The target is a bacterial type II toxin-antitoxin system toxin of the RelE/ParE family.

Target sequence: MYQLHIHKDAEKAFKKAPKRIREKAFICLKHFRDNGVKDCPYSIDTLKGKFKKFKYLEAKIGKDYRIVFRINEQDIYIRYAGTHNALGTG

Starting antibody Fv, with heavy (HC) and light (LC) chains each numbered sequentially: VH: QVQLVQSGAEVAKPGTSVKLSCKASGYTFTSYAIQWVKQRPGQGLEWIGTIRPRSGNTGYAQKFQGKATLTADKSSKTVYMHLSSLASEDSAVYYCARMDKYWPGLLKYWGQGTSVTVSS VL: DIVMTQSHLSMSTSLGDPVSITCKASQDVLDDVAWYQQKPGQSPRRLIYSGDTRDIGVPDRFTGSGAGTDFTFTISSVQAEDLAVYYCQQYPDFTLTFGGGTKLEIK

Here is the predicted structure of the unmutated complex.
Amino acid sequence: MYQLHIHKDAEKAFKKAPKRIREKAFICLKHFRDNGVKDCPYSIDTLKGKFKKFKYLEAKIGKDYRIVFRINEQDIYIRYAGTHNALGTG
Amino acid sequence: QVQLVQSGAEVAKPGTSVKLSCKASGYTFTSYAIQWVKQRPGQGLEWIGTIRPRSGNTGYAQKFQGKATLTADKSSKTVYMHLSSLASEDSAVYYCARMDKYWPGLLKYWGQGTSVTVSS
Amino acid sequence: DIVMTQSHLSMSTSLGDPVSITCKASQDVLDDVAWYQQKPGQSPRRLIYSGDTRDIGVPDRFTGSGAGTDFTFTISSVQAEDLAVYYCQQYPDFTLTFGGGTKLEIK
């Protein structure tokens, strides 16, 4: 079992998201808590550029929506959420 | 209520060692990293290192590798810092601080500090 | 390591005047700078994180701004209790680093 830490910026983004996106985010975060990233129903990729040096990952929970996070042991830190344009992740 | 209570002031001779403690209460001890910070008299804050009590895993600033060793005791909910080969530059106040619930590097809860004086 | 530089070691100001303290990072640290206040004889207290977000209970006169490498901490109207040293800190790297501190003195 993993511990999630959700940054206020990510919480604000989830609250603004359409209901359909919030439901997918809940599924993703529940999976992270229970299993980490193993067998996640959403694509997980390493980010490039300035995000890479801080070991950020992204989960693609819709065509345009991303959750940006980092893992350390049994802790998962959710830093950003939003559309890929808004986050600048491409 | 989260509290970090540090051990009392130390006076030590050069070349000896000291072990400082930081007792945590008011939260699940294994859920959050503890950071250690050094402050020499009239000087700024220097990060020493981190310990994750769940695993015992540590990380240190390069300058403190070999100088500081962090350990944790889950049963007493206490983190320890061992400082070896004490010299005058080790005279400082040493703080423990717990991470914010959001991020390891966000230091929200601070102990009161322990003064170490290395006298010749 | 990411070096955080506060160019002024001390600043003098008058009660009621604004003051700004700058901090430069040696590389892009996103928005992830925190600001700490340390009053004489006390442990540090975090005031600002994410560059511009005030902690709960921090007065409105304290603000932060900046992104990337350049960050500013501002007190809009200095009060007597603001006598302290102020530190910036980057936190996207798990190897934490602080600025050297800026001591605020009240004339």

All structures and outcomes described here are model predictions, and none has been tested by experiment.

## Step 1: LC L30F/D32E

The predicted verdict on LC L30F/D32E is essentially unchanged binding. In CDR-L1, LC L30 rests against target K50 and F54, and phenylalanine extends this contact to F51 and Y56. Glutamate at LC 32 keeps the aspartate's salt bridge to target R79 and adds hydrogen bonds to Y56 and Y80. These gains may be offset elsewhere, as LC D31 approaches the like-charged target D9 and LC F94 leaves target Y77. The starting sequence remains the working design.

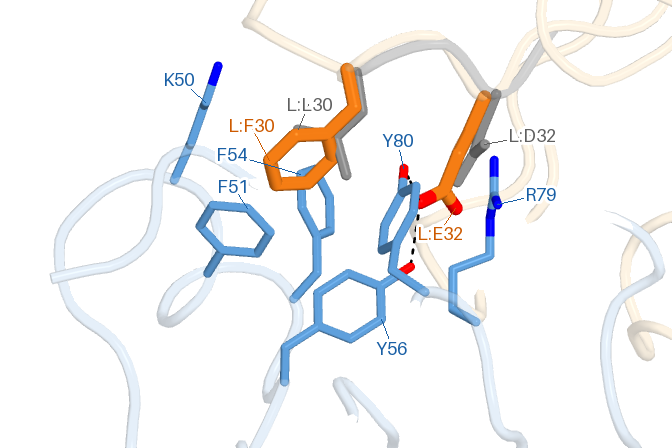
LC L30F/D32E beside target K50, F51, F54, Y56, R79 and Y80, with old side chains in gray, new ones in orange and target residues in blue. Throughout, dashed lines are the polar contacts of just the one model drawn; a bond that most other predictions lack is treated as absent in the text.

## Step 2: HC N57Y and LC L30D

If the binder undergoes HC N57Y and LC L30D, its complex is expected to form far less readily. Originally, HC N57 in CDR-H2 hydrogen bonds to target E73, while LC L30 covers target K50 and F54. The variant cannot be placed reliably on the target, so its contacts are unknown. Losing the hydrogen bond or putting a charge against an aromatic surface could each be responsible, and neither substitution is kept.

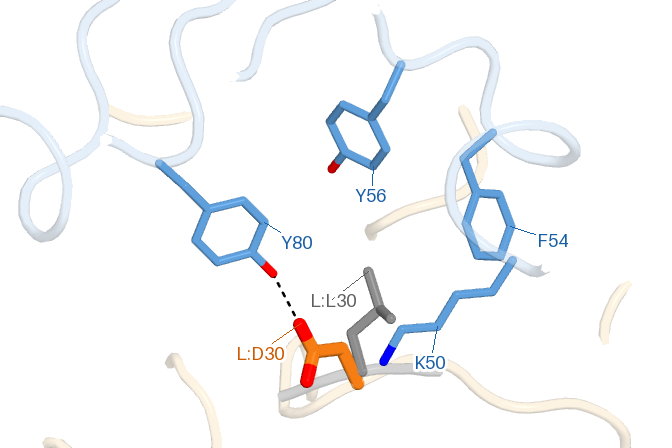
LC L30D with target K50, F54, Y56 and Y80.

## Step 3: HC W103I

The computed consequence of HC W103I is greatly weakened binding. This CDR-H3 tryptophan lies against target Y56, Y77 and R79, whereas isoleucine contacts only H7. HC Y32 also loses target H5, and HC R52 loses target N72. A small branched side chain apparently cannot replace the broad indole face among tyrosines and arginine, and tryptophan is retained.

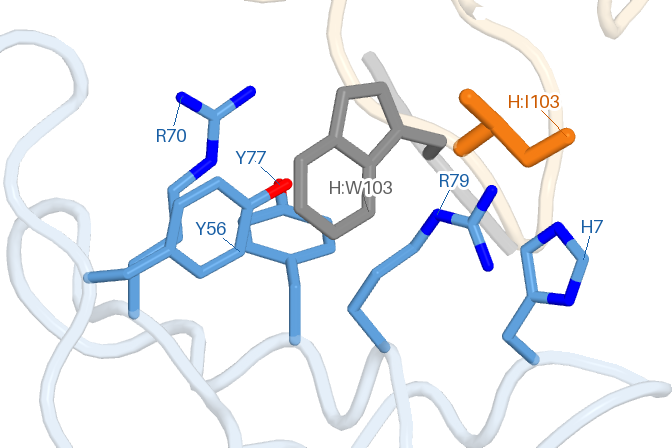
HC W103I among target H7, Y56, R70, Y77 and R79.

## Step 4: LC Y49T

The LC Y49T variant's engagement with the target is predicted to remain steady. The framework tyrosine leans on target H7, while the shorter threonine makes no lasting contact. This ring contact therefore seems to contribute little. With nothing gained, the working design stays as it is.

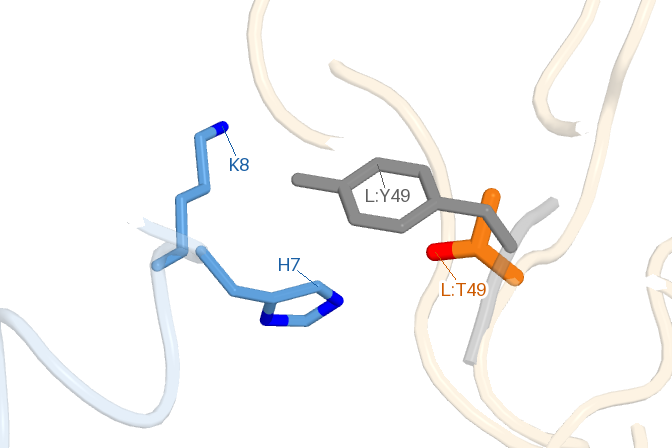
LC Y49T near target H7 and K8.

## Step 5: LC P92I

Carrying LC P92I, the modelled complex appears less stable than that of the working design. Isoleucine keeps this CDR-L3 proline's contact with target F54 and adds a backbone hydrogen bond to target R70. However, HC R52 loses target N72, and HC R54 loses its salt bridge to target D75. Proline restricts the backbone and may hold a loop shape that lets both chains seat properly, so it stays.

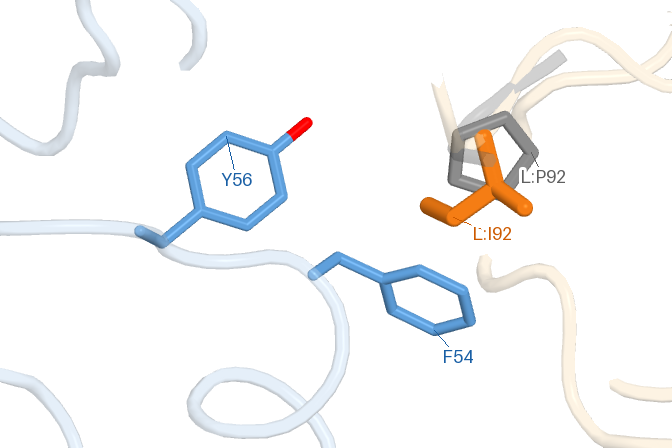
LC P92I beside target F54 and Y56.

## Step 6: LC L30Y/D31S

For LC L30Y/D31S, predicted binding is about the same as for the working design. At LC 30, tyrosine trades the leucine's contacts with target K50 and F54 for F51 and Y80. LC 31 only grazes target R79 as aspartate and remains peripheral as serine. LC D32 gains a hydrogen bond to target Y80, while LC F94 loses target N72. The exchanges seem to balance, and the pair is not adopted.

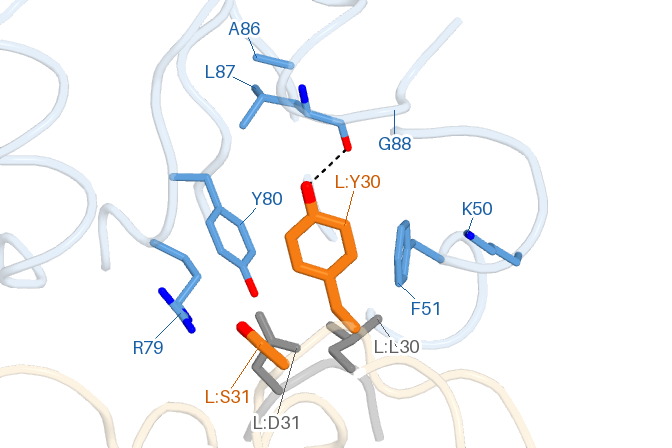
LC L30Y/D31S with target residues including K50, F51, R79 and Y80.

## Step 7: HC Y32F/Y102S

The verdict on HC Y32F/Y102S is little change in computed binding. Phenylalanine at HC 32, in CDR-H1, meets target H5 as tyrosine does, suggesting that the hydroxyl is dispensable. In CDR-H3, HC Y102 spans target I6, H7 and K8, of which serine keeps only H7. New contacts from HC W103 and LC P92 to target R70 may compensate. The working design is unchanged.

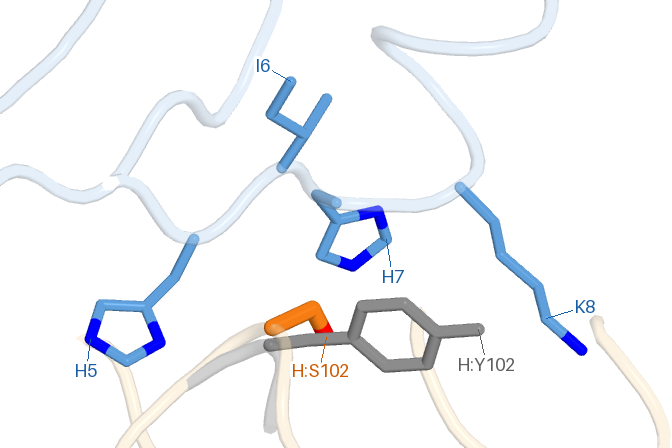
HC Y102S alongside target H5, I6, H7 and K8.

## Step 8: HC Y32N and LC P92I

With HC Y32N and LC P92I, the complex is predicted to form much less readily. The substitutions remove the ring that meets target H5 and the proline that meets target F54, and no dependable bound arrangement emerges. LC P92I alone is less damaging in step 5, which suggests that asparagine at HC 32 adds to the harm, at least in this combination. Both are discarded.

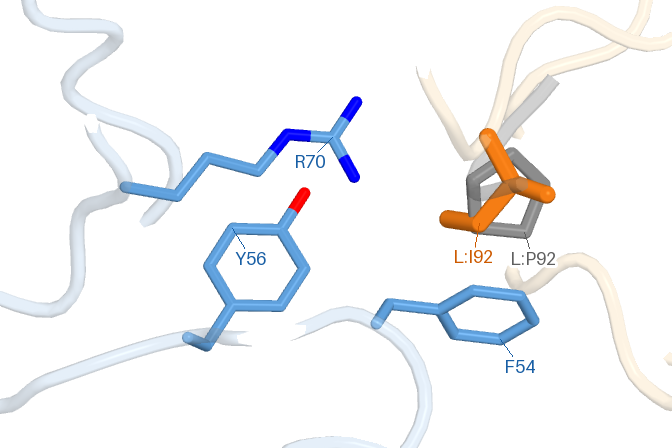
LC P92I near target F54, Y56 and R70.

## Step 9: LC D28E/P92L

The expected consequence of LC D28E/P92L is a large loss of binding. LC D28 only brushes target K50 and F54, whereas glutamate forms a salt bridge with K50 and touches F51. Leucine at LC 92 keeps target F54 and also reaches F51. Elsewhere, HC Y102 loses target H7, LC I2 loses target F54 and LC L30 loses target K50. Replacing the proline may again disturb the wider interface, although its effect is not isolated here. Neither substitution is carried forward.

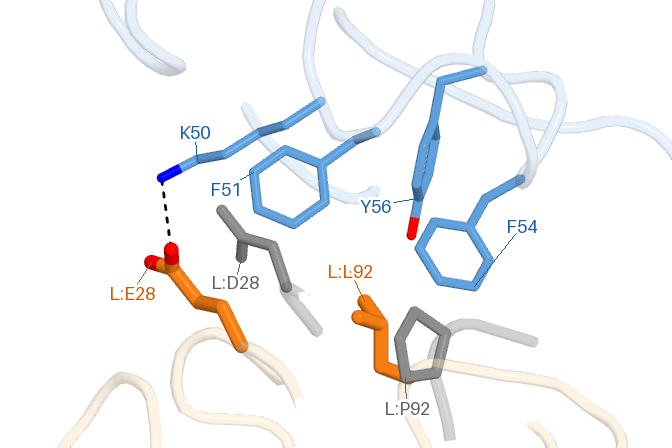
LC D28E/P92L with target K50, F51, F54 and Y56.

## Step 10: LC L30I/Y49E

The LC L30I/Y49E variant's engagement with the target is predicted to intensify. Isoleucine at LC 30 keeps target K50 and F54 and adds F51, staying nonpolar against this helical patch. At LC 49, glutamate replaces the ring contact on target H7 with a hydrogen bond and forms a salt bridge to target K8. LC D31 also engages target R79 and Y80, though LC F94 loses target N72 and Y77.

An acid facing a histidine and a lysine plausibly offers more than either tyrosine or threonine, but the credit cannot be divided between the substitutions. Both enter the working design.

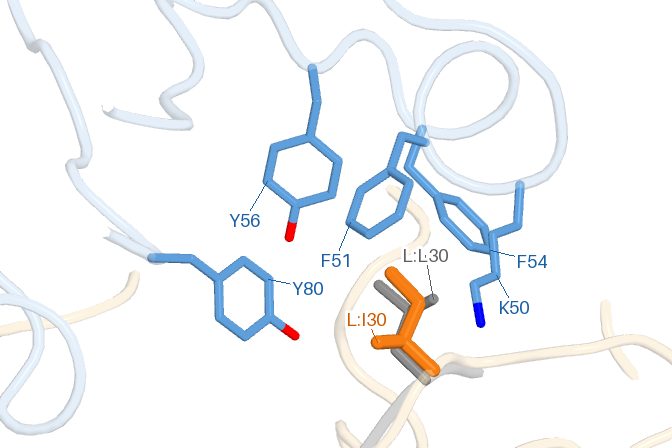
LC L30I beside target K50, F51, F54, Y56 and Y80.

## Step 11: LC D32E/T53S

Carrying LC D32E/T53S, the modelled complex appears more stable than that of the working design. Glutamate at LC 32 preserves the salt bridge to target R79 and, being one methylene longer, also hydrogen bonds to target Y56 and Y80. In CDR-L2, LC T53 scarcely reaches target K8, while serine hydrogen bonds to it. LC D32E makes the same contacts without net benefit in step 1, so the gain may depend on the serine or on the different neighbours. Both substitutions are carried forward.

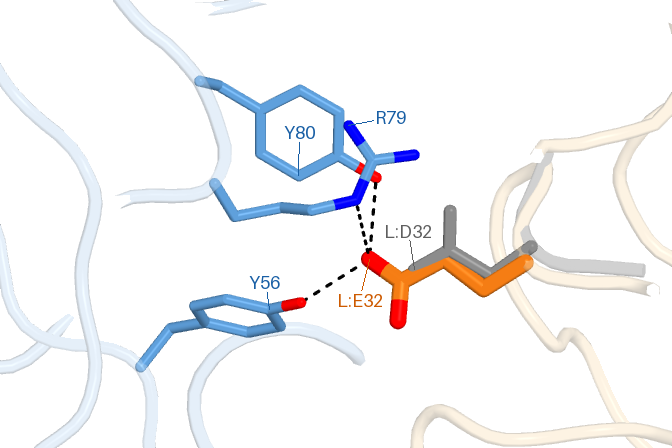
LC D32E with target Y56, R79 and Y80.

## Step 12: HC Y32W

For HC Y32W, predicted binding is weakened relative to the working design. Tryptophan rests on target H5 just as tyrosine does, but HC R52 loses its hydrogen bond to the backbone of target N72. The larger ring may shift the heavy-chain loops, although the contacts explain little of the result. Tyrosine is retained.

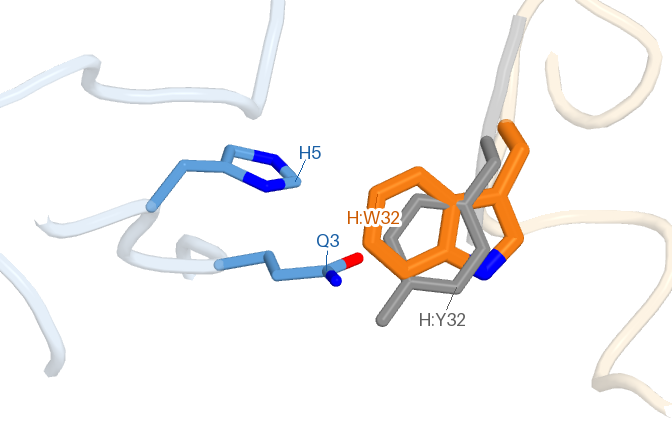
HC Y32W next to target Q3 and H5.

## Step 13: HC P104E

The predicted verdict on HC P104E is improved binding. The CDR-H3 proline simply lies against target Y77, whereas glutamate contacts both N72 and Y77 and hydrogen bonds to each. LC E32 also gains a salt bridge to target R70. An amide and a phenolic hydroxyl are good donors for a carboxylate, and these gains apparently outweigh the nearby negative charge of target D75 and the loss of heavy-chain contacts such as that of HC W103 with target Y56. The substitution joins the working design.

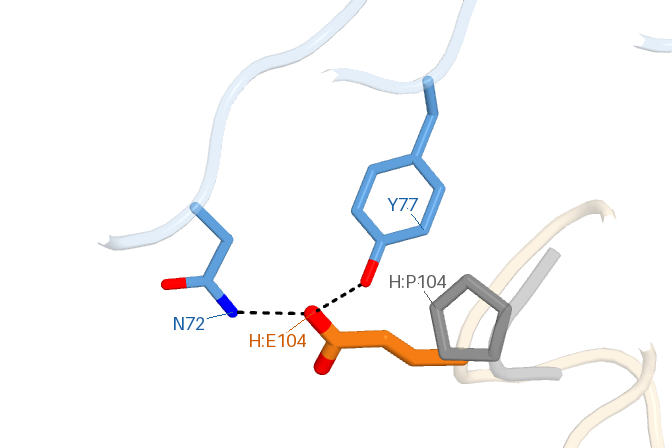
HC P104E with target N72 and Y77.

## Step 14: LC D28N

If the binder undergoes LC D28N, its complex is expected to form about as readily. In the working design, LC D28 now lies against target K50 and forms a salt bridge with it. Asparagine keeps the contact without the charge, and HC Y32 loses target H5. The salt bridge seems to add little, as is common for ion pairs exposed to water. Aspartate stays.

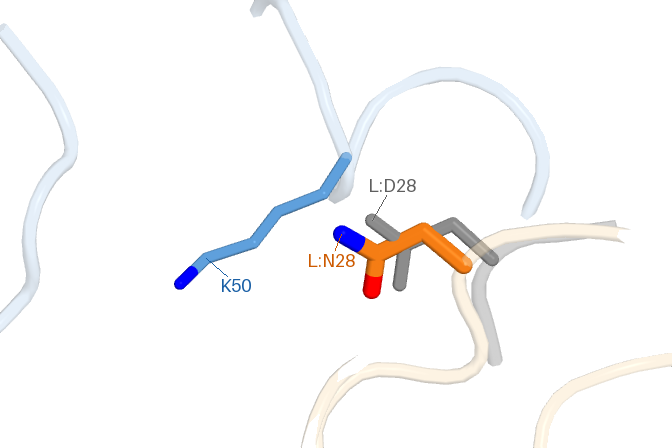
LC D28N beside target K50.

## Step 15: LC R54I

The computed consequence of LC R54I is preserved binding. This CDR-L2 arginine only skims target K8, and isoleucine has no persistent partner. Elsewhere, LC Q27 gains a contact with target K53 and HC Y32 loses target H5. The position appears too peripheral to matter much, and the substitution is not adopted.

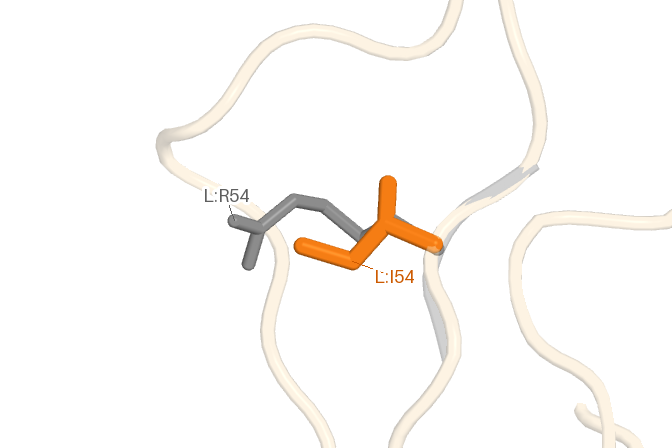
LC R54I, with no target residue close enough to be drawn.

## Step 16: LC I30V/P92V

The LC I30V/P92V variant's engagement with the target is predicted to fade. LC I30 now covers target K50, F51, F54 and Y56, but the shorter valine reaches only K50 and F51. Valine at LC 92 keeps the proline's contact with target F54 and its backbone hydrogen bond to target R70. Reduced coverage of the aromatic patch and a less constrained CDR-L3 are both plausible causes. The pair is set aside.

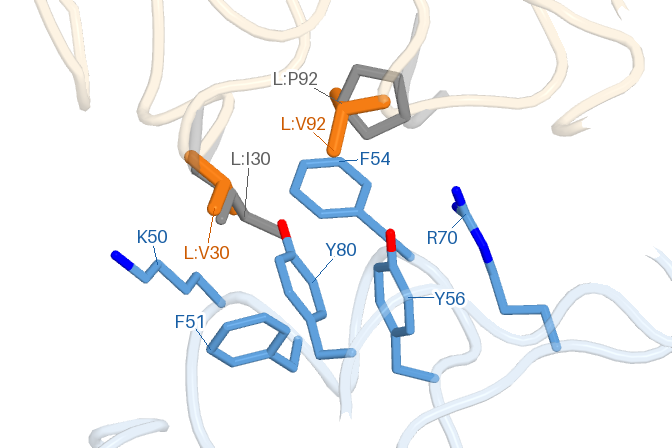
LC I30V/P92V among target K50, F51, F54, Y56, R70 and Y80.

## Step 17: HC M99I/W103F

Carrying HC M99I/W103F, the complex is modelled as less stable than that of the working design. HC 99, in CDR-H3, is marginal to the interface as either residue. Phenylalanine at HC 103 keeps the tryptophan's present partners, target R70 and Y77, yet HC Y32 loses target H5, HC Y102 loses target K8 and HC E104 sits less closely on target Y77. The smaller ring may support its neighbours less well, in line with step 3, though HC M99I could also contribute. Neither is kept.

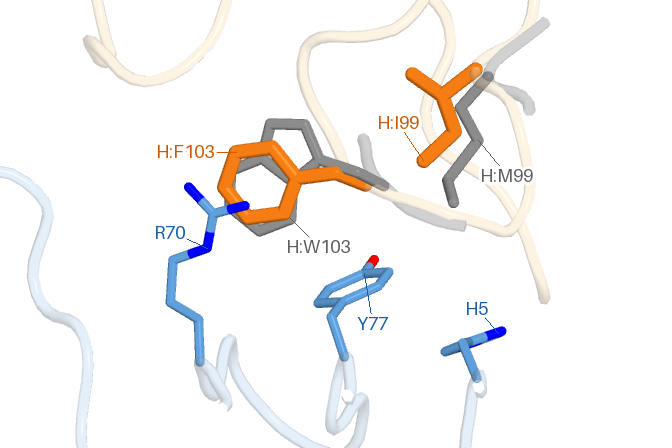
HC M99I/W103F with target H5, R70 and Y77.

## Step 18: LC D31G/E32Y

For LC D31G/E32Y, the prediction is weaker binding than for the working design. Glycine at LC 31 gives up a salt bridge to target R79 and a hydrogen bond to target Y80. Tyrosine at LC 32 still contacts target Y56, R79 and Y80, but cannot reproduce the glutamate's salt bridges to R70 and R79. LC E49 and LC S50 also lose their hydrogen bonds to target H7. Removing both acids from this basic patch probably costs more than is gained by easing repulsion from target D9, and both acids are retained.

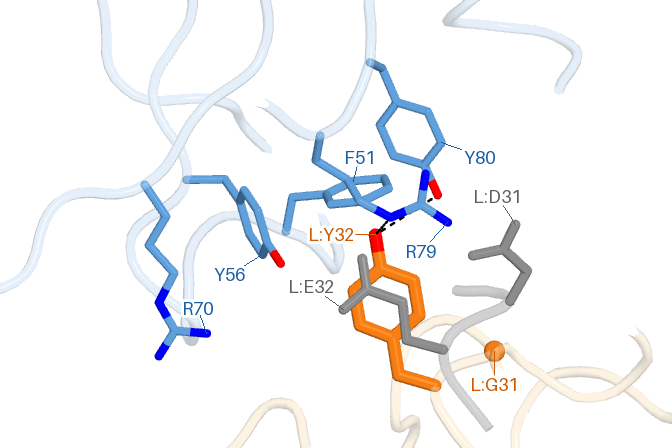
LC D31G/E32Y beside target F51, Y56, R70, R79 and Y80.

## The resulting design

The best design carries HC P104E and LC L30I/D32E/Y49E/T53S, and is predicted to bind far better than the starting Fv, with a confidently modelled interface.

Final sequence: VH: QVQLVQSGAEVAKPGTSVKLSCKASGYTFTSYAIQWVKQRPGQGLEWIGTIRPRSGNTGYAQKFQGKATLTADKSSKTVYMHLSSLASEDSAVYYCARMDKYWEGLLKYWGQGTSVTVSS VL: DIVMTQSHLSMSTSLGDPVSITCKASQDVIDEVAWYQQKPGQSPRRLIESGDSRDIGVPDRFTGSGAGTDFTFTISSVQAEDLAVYYCQQYPDFTLTFGGGTKLEIK

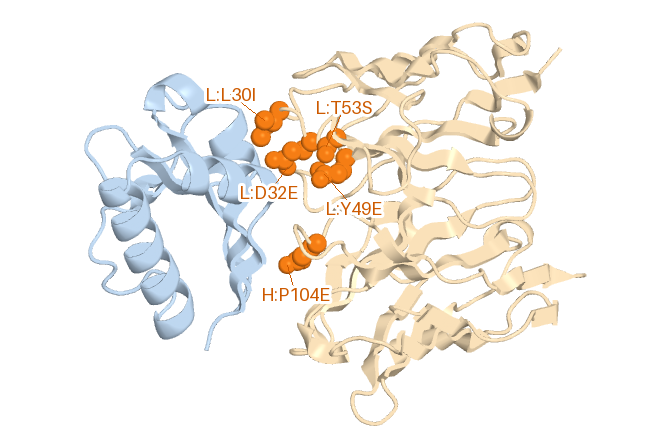
The whole final complex, with the target in pale blue, the binder in pale orange and the side chains that differ from the start as orange spheres.

The predictions favor a binder that meets the target's basic and hydrogen-bonding groups with acids. Glutamate at HC 104, facing target N72 and Y77, is the only gain isolated to a single substitution. The other favored residues are supported in combination: LC D31 and LC E32 around target Y56, R70, R79 and Y80, and LC E49 with LC S53 at target H7 and K8. HC R52 and HC R54 supply the opposite charge at target E73 and D75, although neither is varied.

Among the nonpolar contacts, the predictions favor tryptophan at HC 103 against target R70 and Y77, a hydrophobic residue such as isoleucine at LC 30 over target F51, F54 and Y56, and tyrosine or phenylalanine at HC 32 on target H5. LC 92 is best left as proline, since every variant replacing it is predicted to bind worse. HC 102, LC 54 and the charge at LC 28 appear more tolerant. The changes to avoid, some seen only in pairs, are shrinking HC 103, shortening or charging LC 30, placing tryptophan or asparagine at HC 32, and removing the acids that face target R70 and R79.